# Editing a nanobody against a gamma-butyrobetaine hydroxylase-like domain

The target is a gamma-butyrobetaine hydroxylase-like N-terminal domain-containing protein from Planctomycetota.

Target sequence: MPTADPTDIFEASPSELGITWKDGHRSVYSLHHLRISCPCATCNDLRGKYGPLVINRDTIRLKGVEPTGRYALQLLWNDGHQTGIYAWEFLREICSCPECAKKGAAKS

Starting nanobody, numbered sequentially along the chain: EVKLVESGGGLVQPGGSLRLSCAASGSDSSYYSMGWYRQTPGKQRDLVADIRLLNITNYGDSVKGRFTISRDNTKNTVYLQMNSLKPEDTAVYYCYGIDLLLDKYWGQGTQVTVSS

The predicted pose of the binder on its target:
């Protein structure tokens, strides 16, 4: 059962990205949440050295989104950062909606 | 079965306008990219315009400023508004789509003829 198969990607608001999934679930992510969650090696290293990333919530925006193979989405940020490859499964895991927050608390 | 169906082609005088439509059927998923290529006999297909996620648009140099690509609210239909048409715009126009899993689809083509 592919719960991490996207069926749509959309702008939910000027500061939010939305994804609908094949199982009918709908995720809405603040762009800030997506940016601070960037899974790339550089961002992981920075979190290890300096703690949580410091990103301006009011100004962070996407310049683009590009599928990477059949398994992930590359996010292109207005701060020039573009190394983040967000697997569909990863995007599903970091969904912050109330239902997912309850279920996913045990995994973090 | 995903199918892309073009409509709106035809004969038009220089300086005229035409609106092409391309409707996707057979899929509930949105497209990473939808757009138009055109081909004249004996030549390769050239990009006319595409529209990508977040409504980012891209145009071929020869049509920039004259053609406008747009998409309806359902994201299943893309439109090409063609203004200030010239004889060199005469071609078969193909709808083209790439879905979120990077599968690629072509329409059958619609003829646009610009002549006095």
């Amino acid at each position: 059962m592919p719960t991490a198969d996207p069926t749509d990607i959309f702008e939910a608001s000027p500061s939010e990205l939305g994804i609908t999934w094949k199982d009918g679930h709908r995720s809405v992510y603040s762009l800030h949440h997506l940016r601070i969650s960037c899974p790339c090696a550089t961002c992981n290293d920075l979190r290890g050295k300096y703690g949580p990333l410091v990103i301006n919530r009011d100004t962070i925006r996407l310049k683009g989104v590009e599928p990477t193979g059949r398994y992930a989405l590359q996010l292109l940020w207005n701060d020039g950062h573009q190394t983040g490859i967000y697997a569909w499964e990863f995007l599903r895991e970091i969904c912050s909606c109330p239902e997912c927050a309850k279920k996913g608390a045990a995994k973090s | 079965e995903v199918k892309l169906v073009e409509s709106g082609g035809g004969l038009v005088q220089p300086g005229g306008s035409l609106r092409l439509s391309c409707a996707a059927s057979g899929s509930d998923s949105s497209y990473y990219s939808m757009g138009w290529y055109r081909q004249t006999p004996g030549k390769q297909r050239d990009l006319v315009a595409d529209i990508r996620l977040l409504n980012i648009t891209n145009y071929g140099d020869s049509v920039k400023g004259r053609f406008t690509i747009s998409r309806d609210n359902t994201k299943n239909t893309v439109y090409l508004q063609m203004n200030s048409l010239k004889p060199e715009d005469t071609a078969v126009y193909y709808c083209y789509g790439i879905d979120l899993l990077l599968d690629k689809y072509w329409g059958q083509g619609t003829q646009v003829t610009v002549s006095s």

Nothing here is measured: both the structures and the effects on binding are computed predictions.

## Variant 1

The starting design, our first reference, receives D to S at position 28, N to D at 55 and L to G at 101. Binder D28 grazes target T7, binder N55 has no stable contact, and binder L101 packs against target R70 and hydrogen-bonds to it through the backbone.

This variant is predicted to bind less tightly than the reference. Glycine keeps the bond but loses the packing, a plausible cost, though the other edits may contribute.

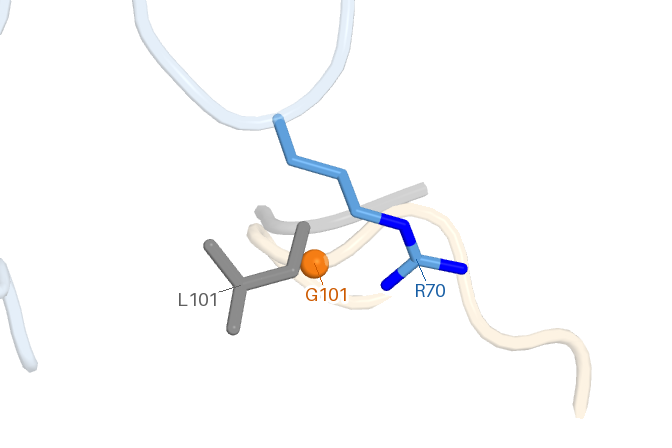
L to G at position 101 beside target R70, with the old side chain gray, the new residue orange and the target blue. Dashes in these pictures mark polar contacts in a single prediction; the text follows the consensus of the predictions, so the two can differ.

## Variant 2

The edit is L to V at position 102, where leucine rests against target P67 and G69.

It should make little difference to predicted binding, and the reference stays. Valine reaches only P67, suggesting that the G69 contact is dispensable.

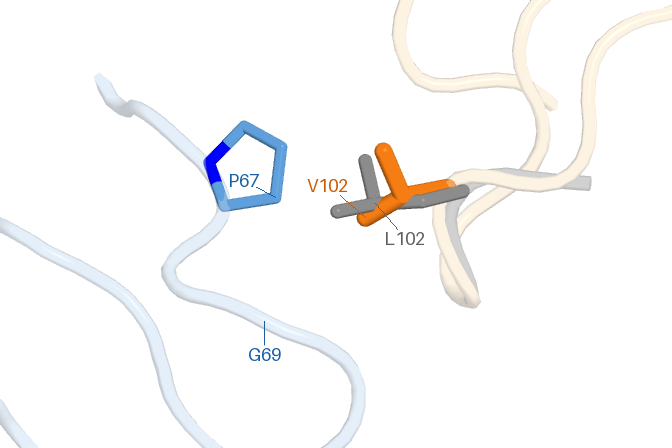
L to V at position 102, with target P67 and G69.

## Variant 3

This variant combines S to N at position 29, S to K at 30 and L to E at 101. The first serine touches target T7, the second hydrogen-bonds to target T7 and D8, and the leucine meets target R70.

Where these edits are made, predicted affinity slips. The binder shifts, losing position 30's hydrogen bonds and the links from its framework K75 to target D8 and I9. Lysine may fit poorly so close to the target strand, but no edit is isolated.

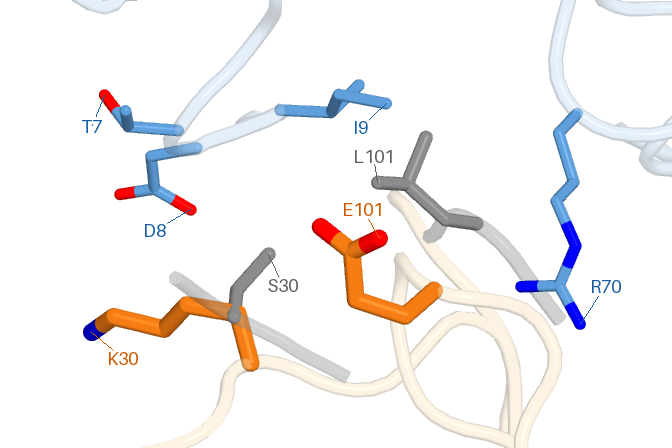
S to K at position 30 and L to E at 101, with target T7, D8, I9 and R70.

## Variant 4

The edit is L to Y at position 101, the CDR3 residue lying against target R70.

Following this edit, predicted binding is enhanced, and the variant becomes the reference. Tyrosine keeps the backbone bond to R70, while packing against target P6 and hydrogen-bonding to its backbone. Aromatic rings pair well with proline, which probably helps here.

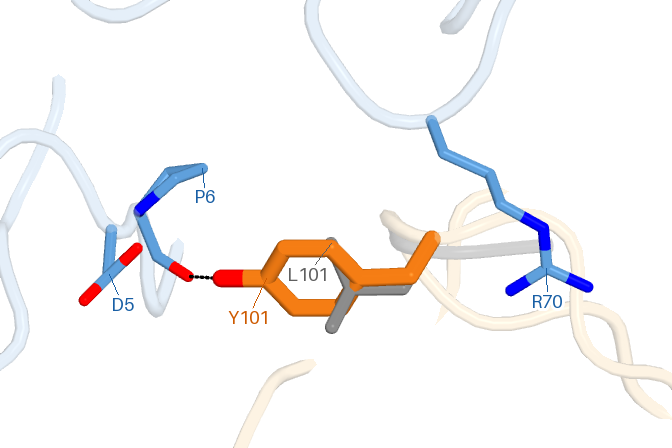
L to Y at position 101, with target D5, P6 and R70.

## Variant 5

In CDR2, I to V at position 56 shortens a side chain that only brushes target K63 and G64.

This renders the modelled binder about as potent as before, and it is not adopted. Valine still brushes K63, so the position appears peripheral.

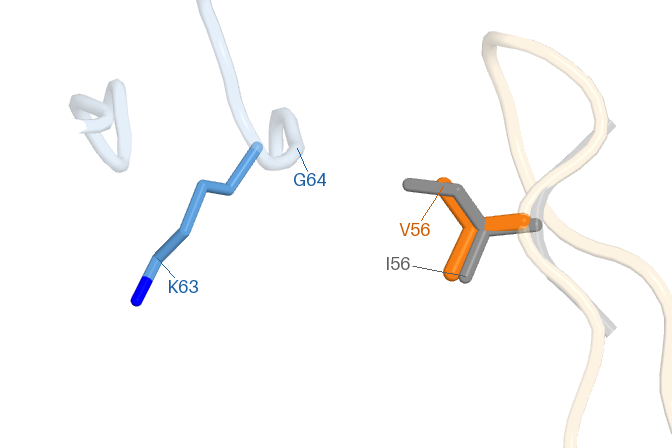
I to V at position 56, with target K63 and G64.

## Variant 6

The edits are S to T at position 29, S to G at 30 and L to I at 100. Both serines contact target T7, the second also bonds to target D8, and the leucine covers target P6, T7 and I9.

This variant is predicted to bind more tightly and becomes the reference. Glycine retains the backbone-to-backbone bond with T7, and isoleucine's packing includes D8. Binder Y32 gains a hydrogen bond and binder R52 a salt bridge, both with target E66. The loops may seat better, though this comparison alone cannot divide the credit.

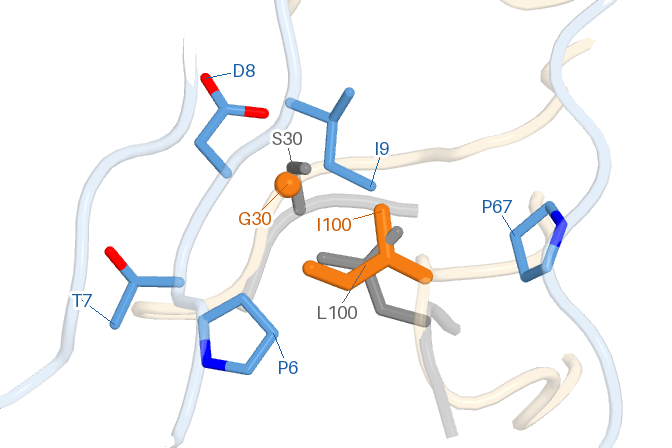
L to I at position 100 and S to G at 30, with target P6 to I9 and P67.

## Variant 7

L to Q at position 102 puts a polar side chain where leucine touches target P67.

Adding it should leave predicted binding much the same, so leucine stays. Glutamine keeps that contact and bonds to the backbone of target G69, but binder Y32 loses its bond to target E66. The two effects may cancel.

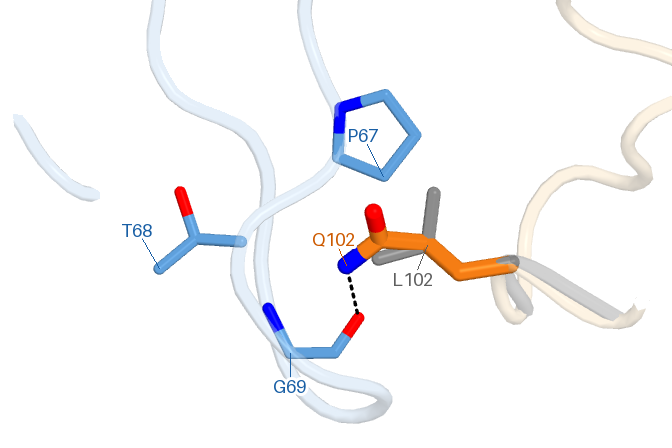
L to Q at position 102, with target P67, T68 and G69.

## Variant 8

In CDR1, Y to E at position 32 replaces a ring that lies on target E66 and P67 and hydrogen-bonds to the former.

With this edit, computed affinity slips. Only the P67 contact survives at this position. Glutamate offers less packing surface and probably repels the similarly charged E66.

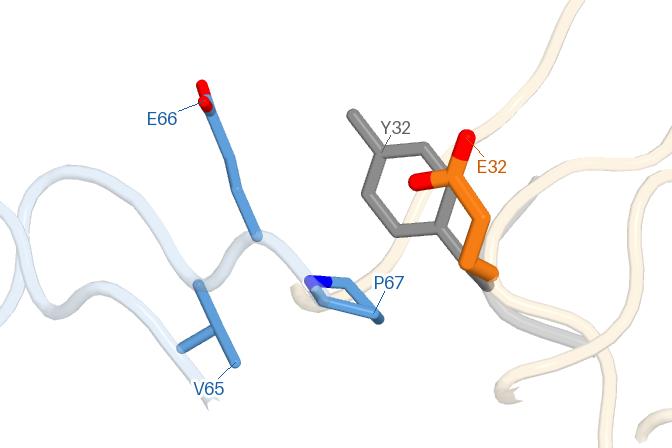
Y to E at position 32, with target V65, E66 and P67.

## Variant 9

The edit is T to Q at position 29, where threonine makes glancing contact with target T7.

Following it, predicted binding is reduced. Glutamine touches T7 just as lightly, so the contacts do not explain the loss.

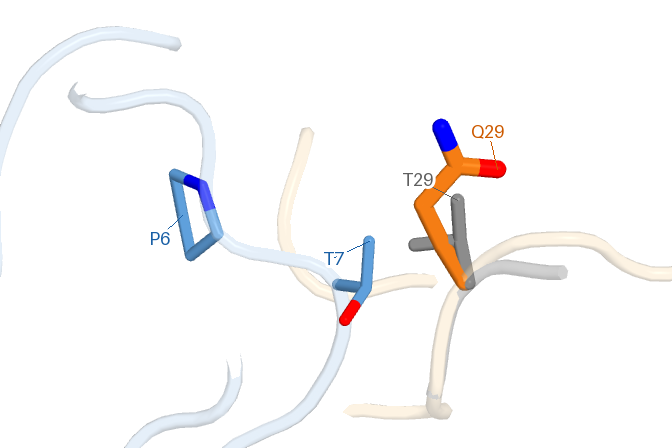
T to Q at position 29, with target P6 and T7.

## Variant 10

I to N at position 100 changes the CDR3 side chain spanning target P6, T7, D8 and I9.

This renders the binder far less potent in the prediction, with no reliable bound arrangement. A likely reason is that a polar amide cannot replace isoleucine's nonpolar packing and is costly to bury.

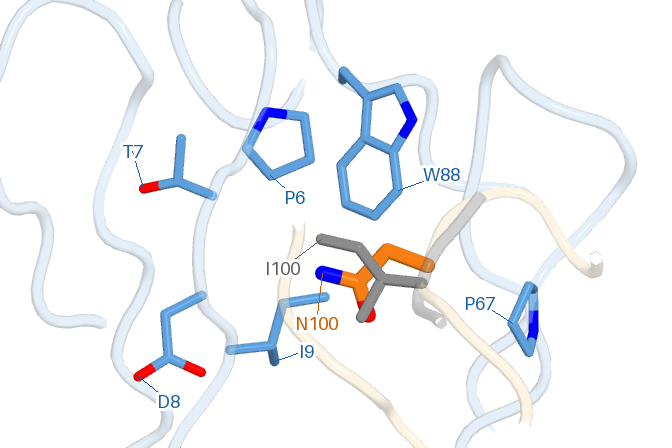
I to N at position 100, with target P6 to I9, P67 and W88.

## Variant 11

I to L at position 100 restores the starting residue where isoleucine covers target P6 through I9.

This variant is predicted to bind far less tightly than the reference. Leucine touches the same residues, so contacts alone give no explanation. Shape may matter in this setting, since isoleucine branches nearer the backbone.

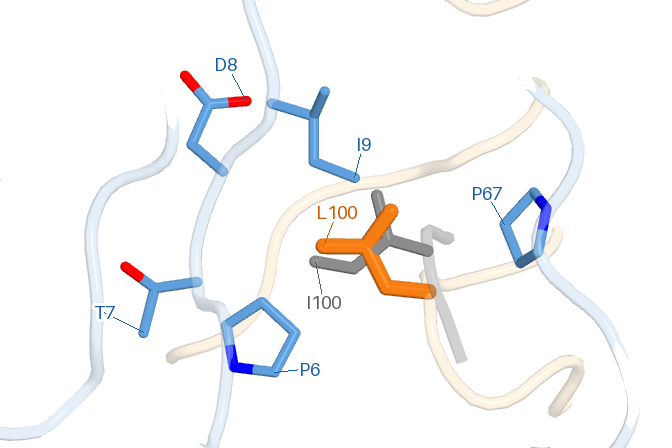
I to L at position 100, with target P6 to I9 and P67.

## Variant 12

D to E at position 28 lengthens an acidic residue that scarcely reaches target T7.

The edit should make predicted binding weaker. Its own contact is unchanged, but binder Y32 leaves target E66 for target I9 and L73, suggesting an indirect effect through the shape of CDR1.

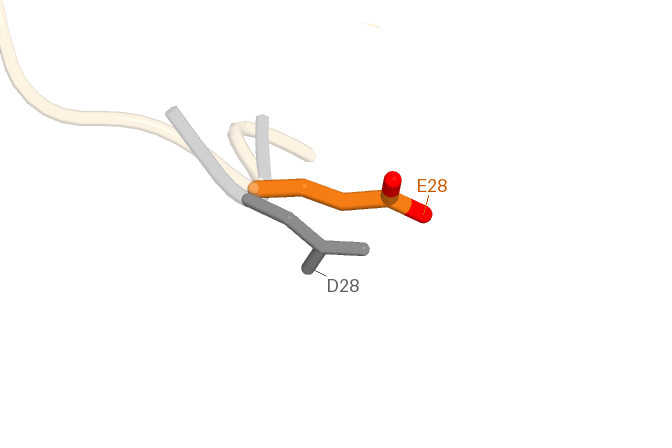
D to E at position 28, with no target residue near enough to draw.

## Variant 13

Starting residues return through G to S at position 30, I to L at 100 and Y to L at 101. In the reference, these positions together engage target P6 through I9 and R70.

Where these edits are made, predicted affinity falls steeply, and the binder cannot be placed with confidence. Disturbing several contacts along one target segment probably undermines docking, though each edit's share is unknown.

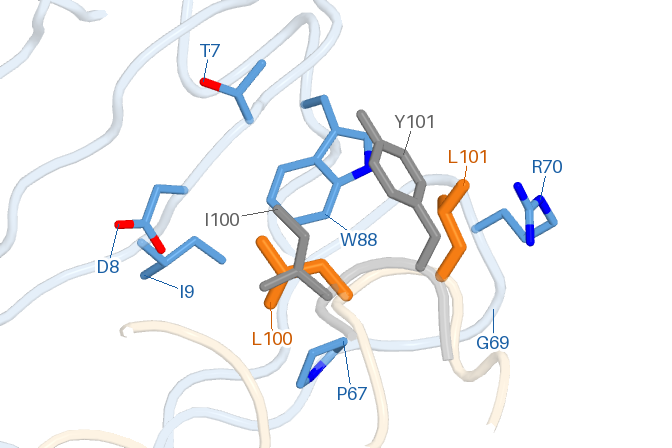
I to L at position 100 and Y to L at 101, overlaid on the reference pose, with target T7 to I9, P67, G69, R70 and W88.

## Variant 14

In CDR2, L to W at position 53 enlarges a side chain seated against target I9 and V65.

Following this edit, modelled binding is reduced. Tryptophan keeps both contacts and adds target L73, while binder I100 trades target T7 for target W88. The extra bulk may nudge that isoleucine from its preferred seat.

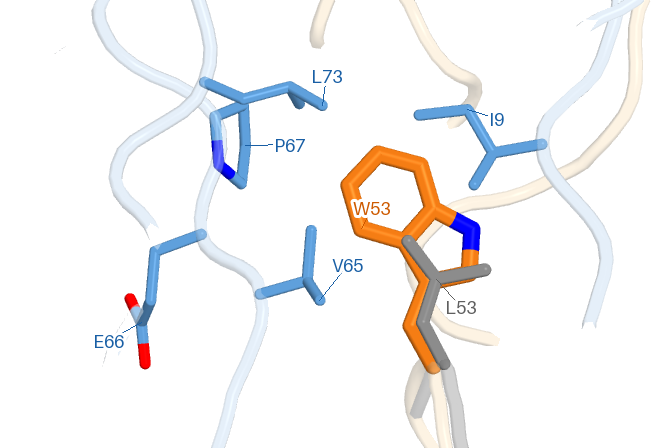
L to W at position 53, with target I9, V65 to P67 and L73.

## Variant 15

G to S at position 30 is made alone, where glycine's backbone bonds to that of target T7.

This renders the binder far less potent in the prediction. Serine holds no stable contact, and binder Y32 loses its bond to target E66. Serine did bond to T7 in the starting design, so glycine's advantage, perhaps its small size or flexibility, may depend on the surrounding residues.

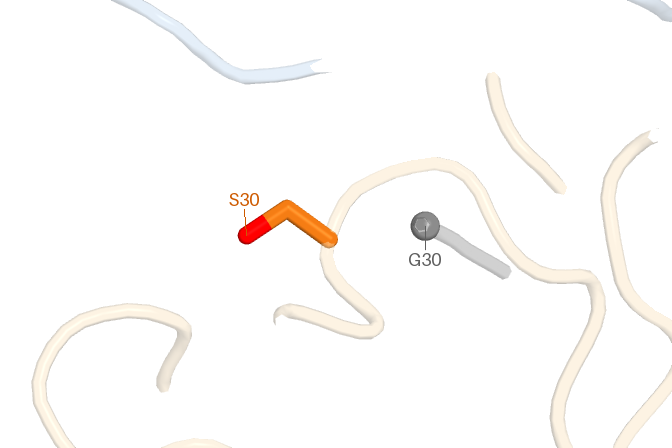
G to S at position 30, with the reference overlaid on the variant's pose and no target residue near enough to draw.

## Variant 16

The edits are D to L at position 28, T to S at 29 and L to E at 102. The first two old residues skim target T7, and the leucine rests on target P67.

Together they should make predicted binding much weaker. Glutamate keeps P67 and bonds to the backbone of target G69, but position 28 loses its light contact and binder I100 loses target D8. An altered CDR1 is one possible cause, though the edits cannot be separated.

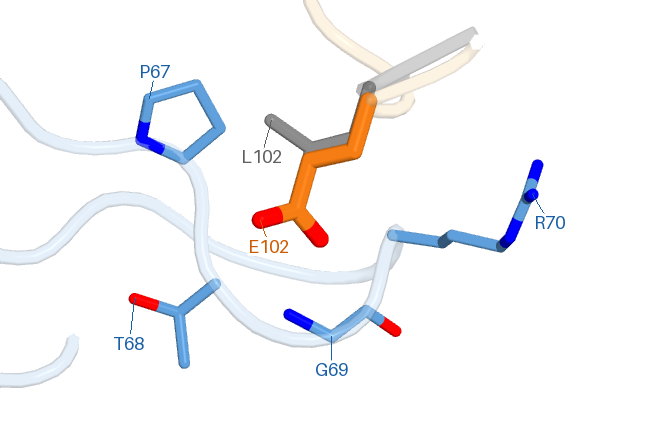
L to E at position 102, with target P67 to R70.

## What the predictions favor

The best design is variant 6, carrying T29, G30, I100 and the Y101 inherited from variant 4. It is predicted to bind far better than the start, with moderate confidence in its interface.

Final sequence: EVKLVESGGGLVQPGGSLRLSCAASGSDTGYYSMGWYRQTPGKQRDLVADIRLLNITNYGDSVKGRFTISRDNTKNTVYLQMNSLKPEDTAVYYCYGIDIYLDKYWGQGTQVTVSS

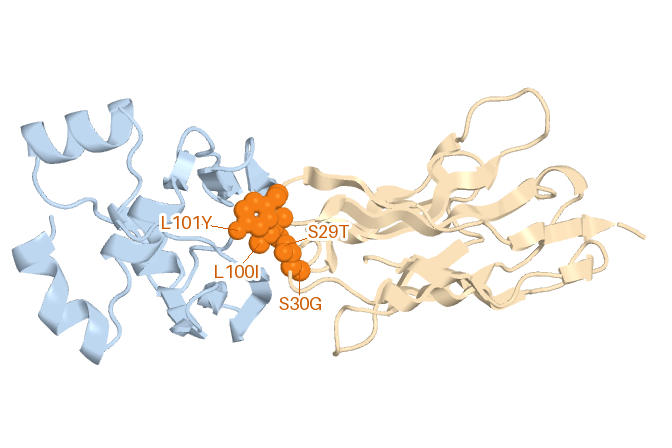
The final complex, with the target pale blue, the binder pale orange and side chains that differ from the start as orange spheres.

The predictions favor a close fit along target P6 through I9. On the binder, that means glycine at 30 for backbone pairing, nonpolar isoleucine at 100, and tyrosine at 101 to bridge target P6 and R70.

Along target L62 through R70, the favored design uses binder Y32 and R52 to engage target E66, binder L53 and L54 to pack around target V65, and binder D103 to pair with target R70. Of these, only binder positions 32 and 53 are tested directly. Binder position 56 tolerates valine, and 102 tolerates valine or glutamine.

In this binder, the predictions argue against asparagine or even leucine at 100, serine at 30, glutamate at 32, tryptophan at 53, and longer side chains at 28 or 29. Preserving the fit appears to matter more than adding contacts.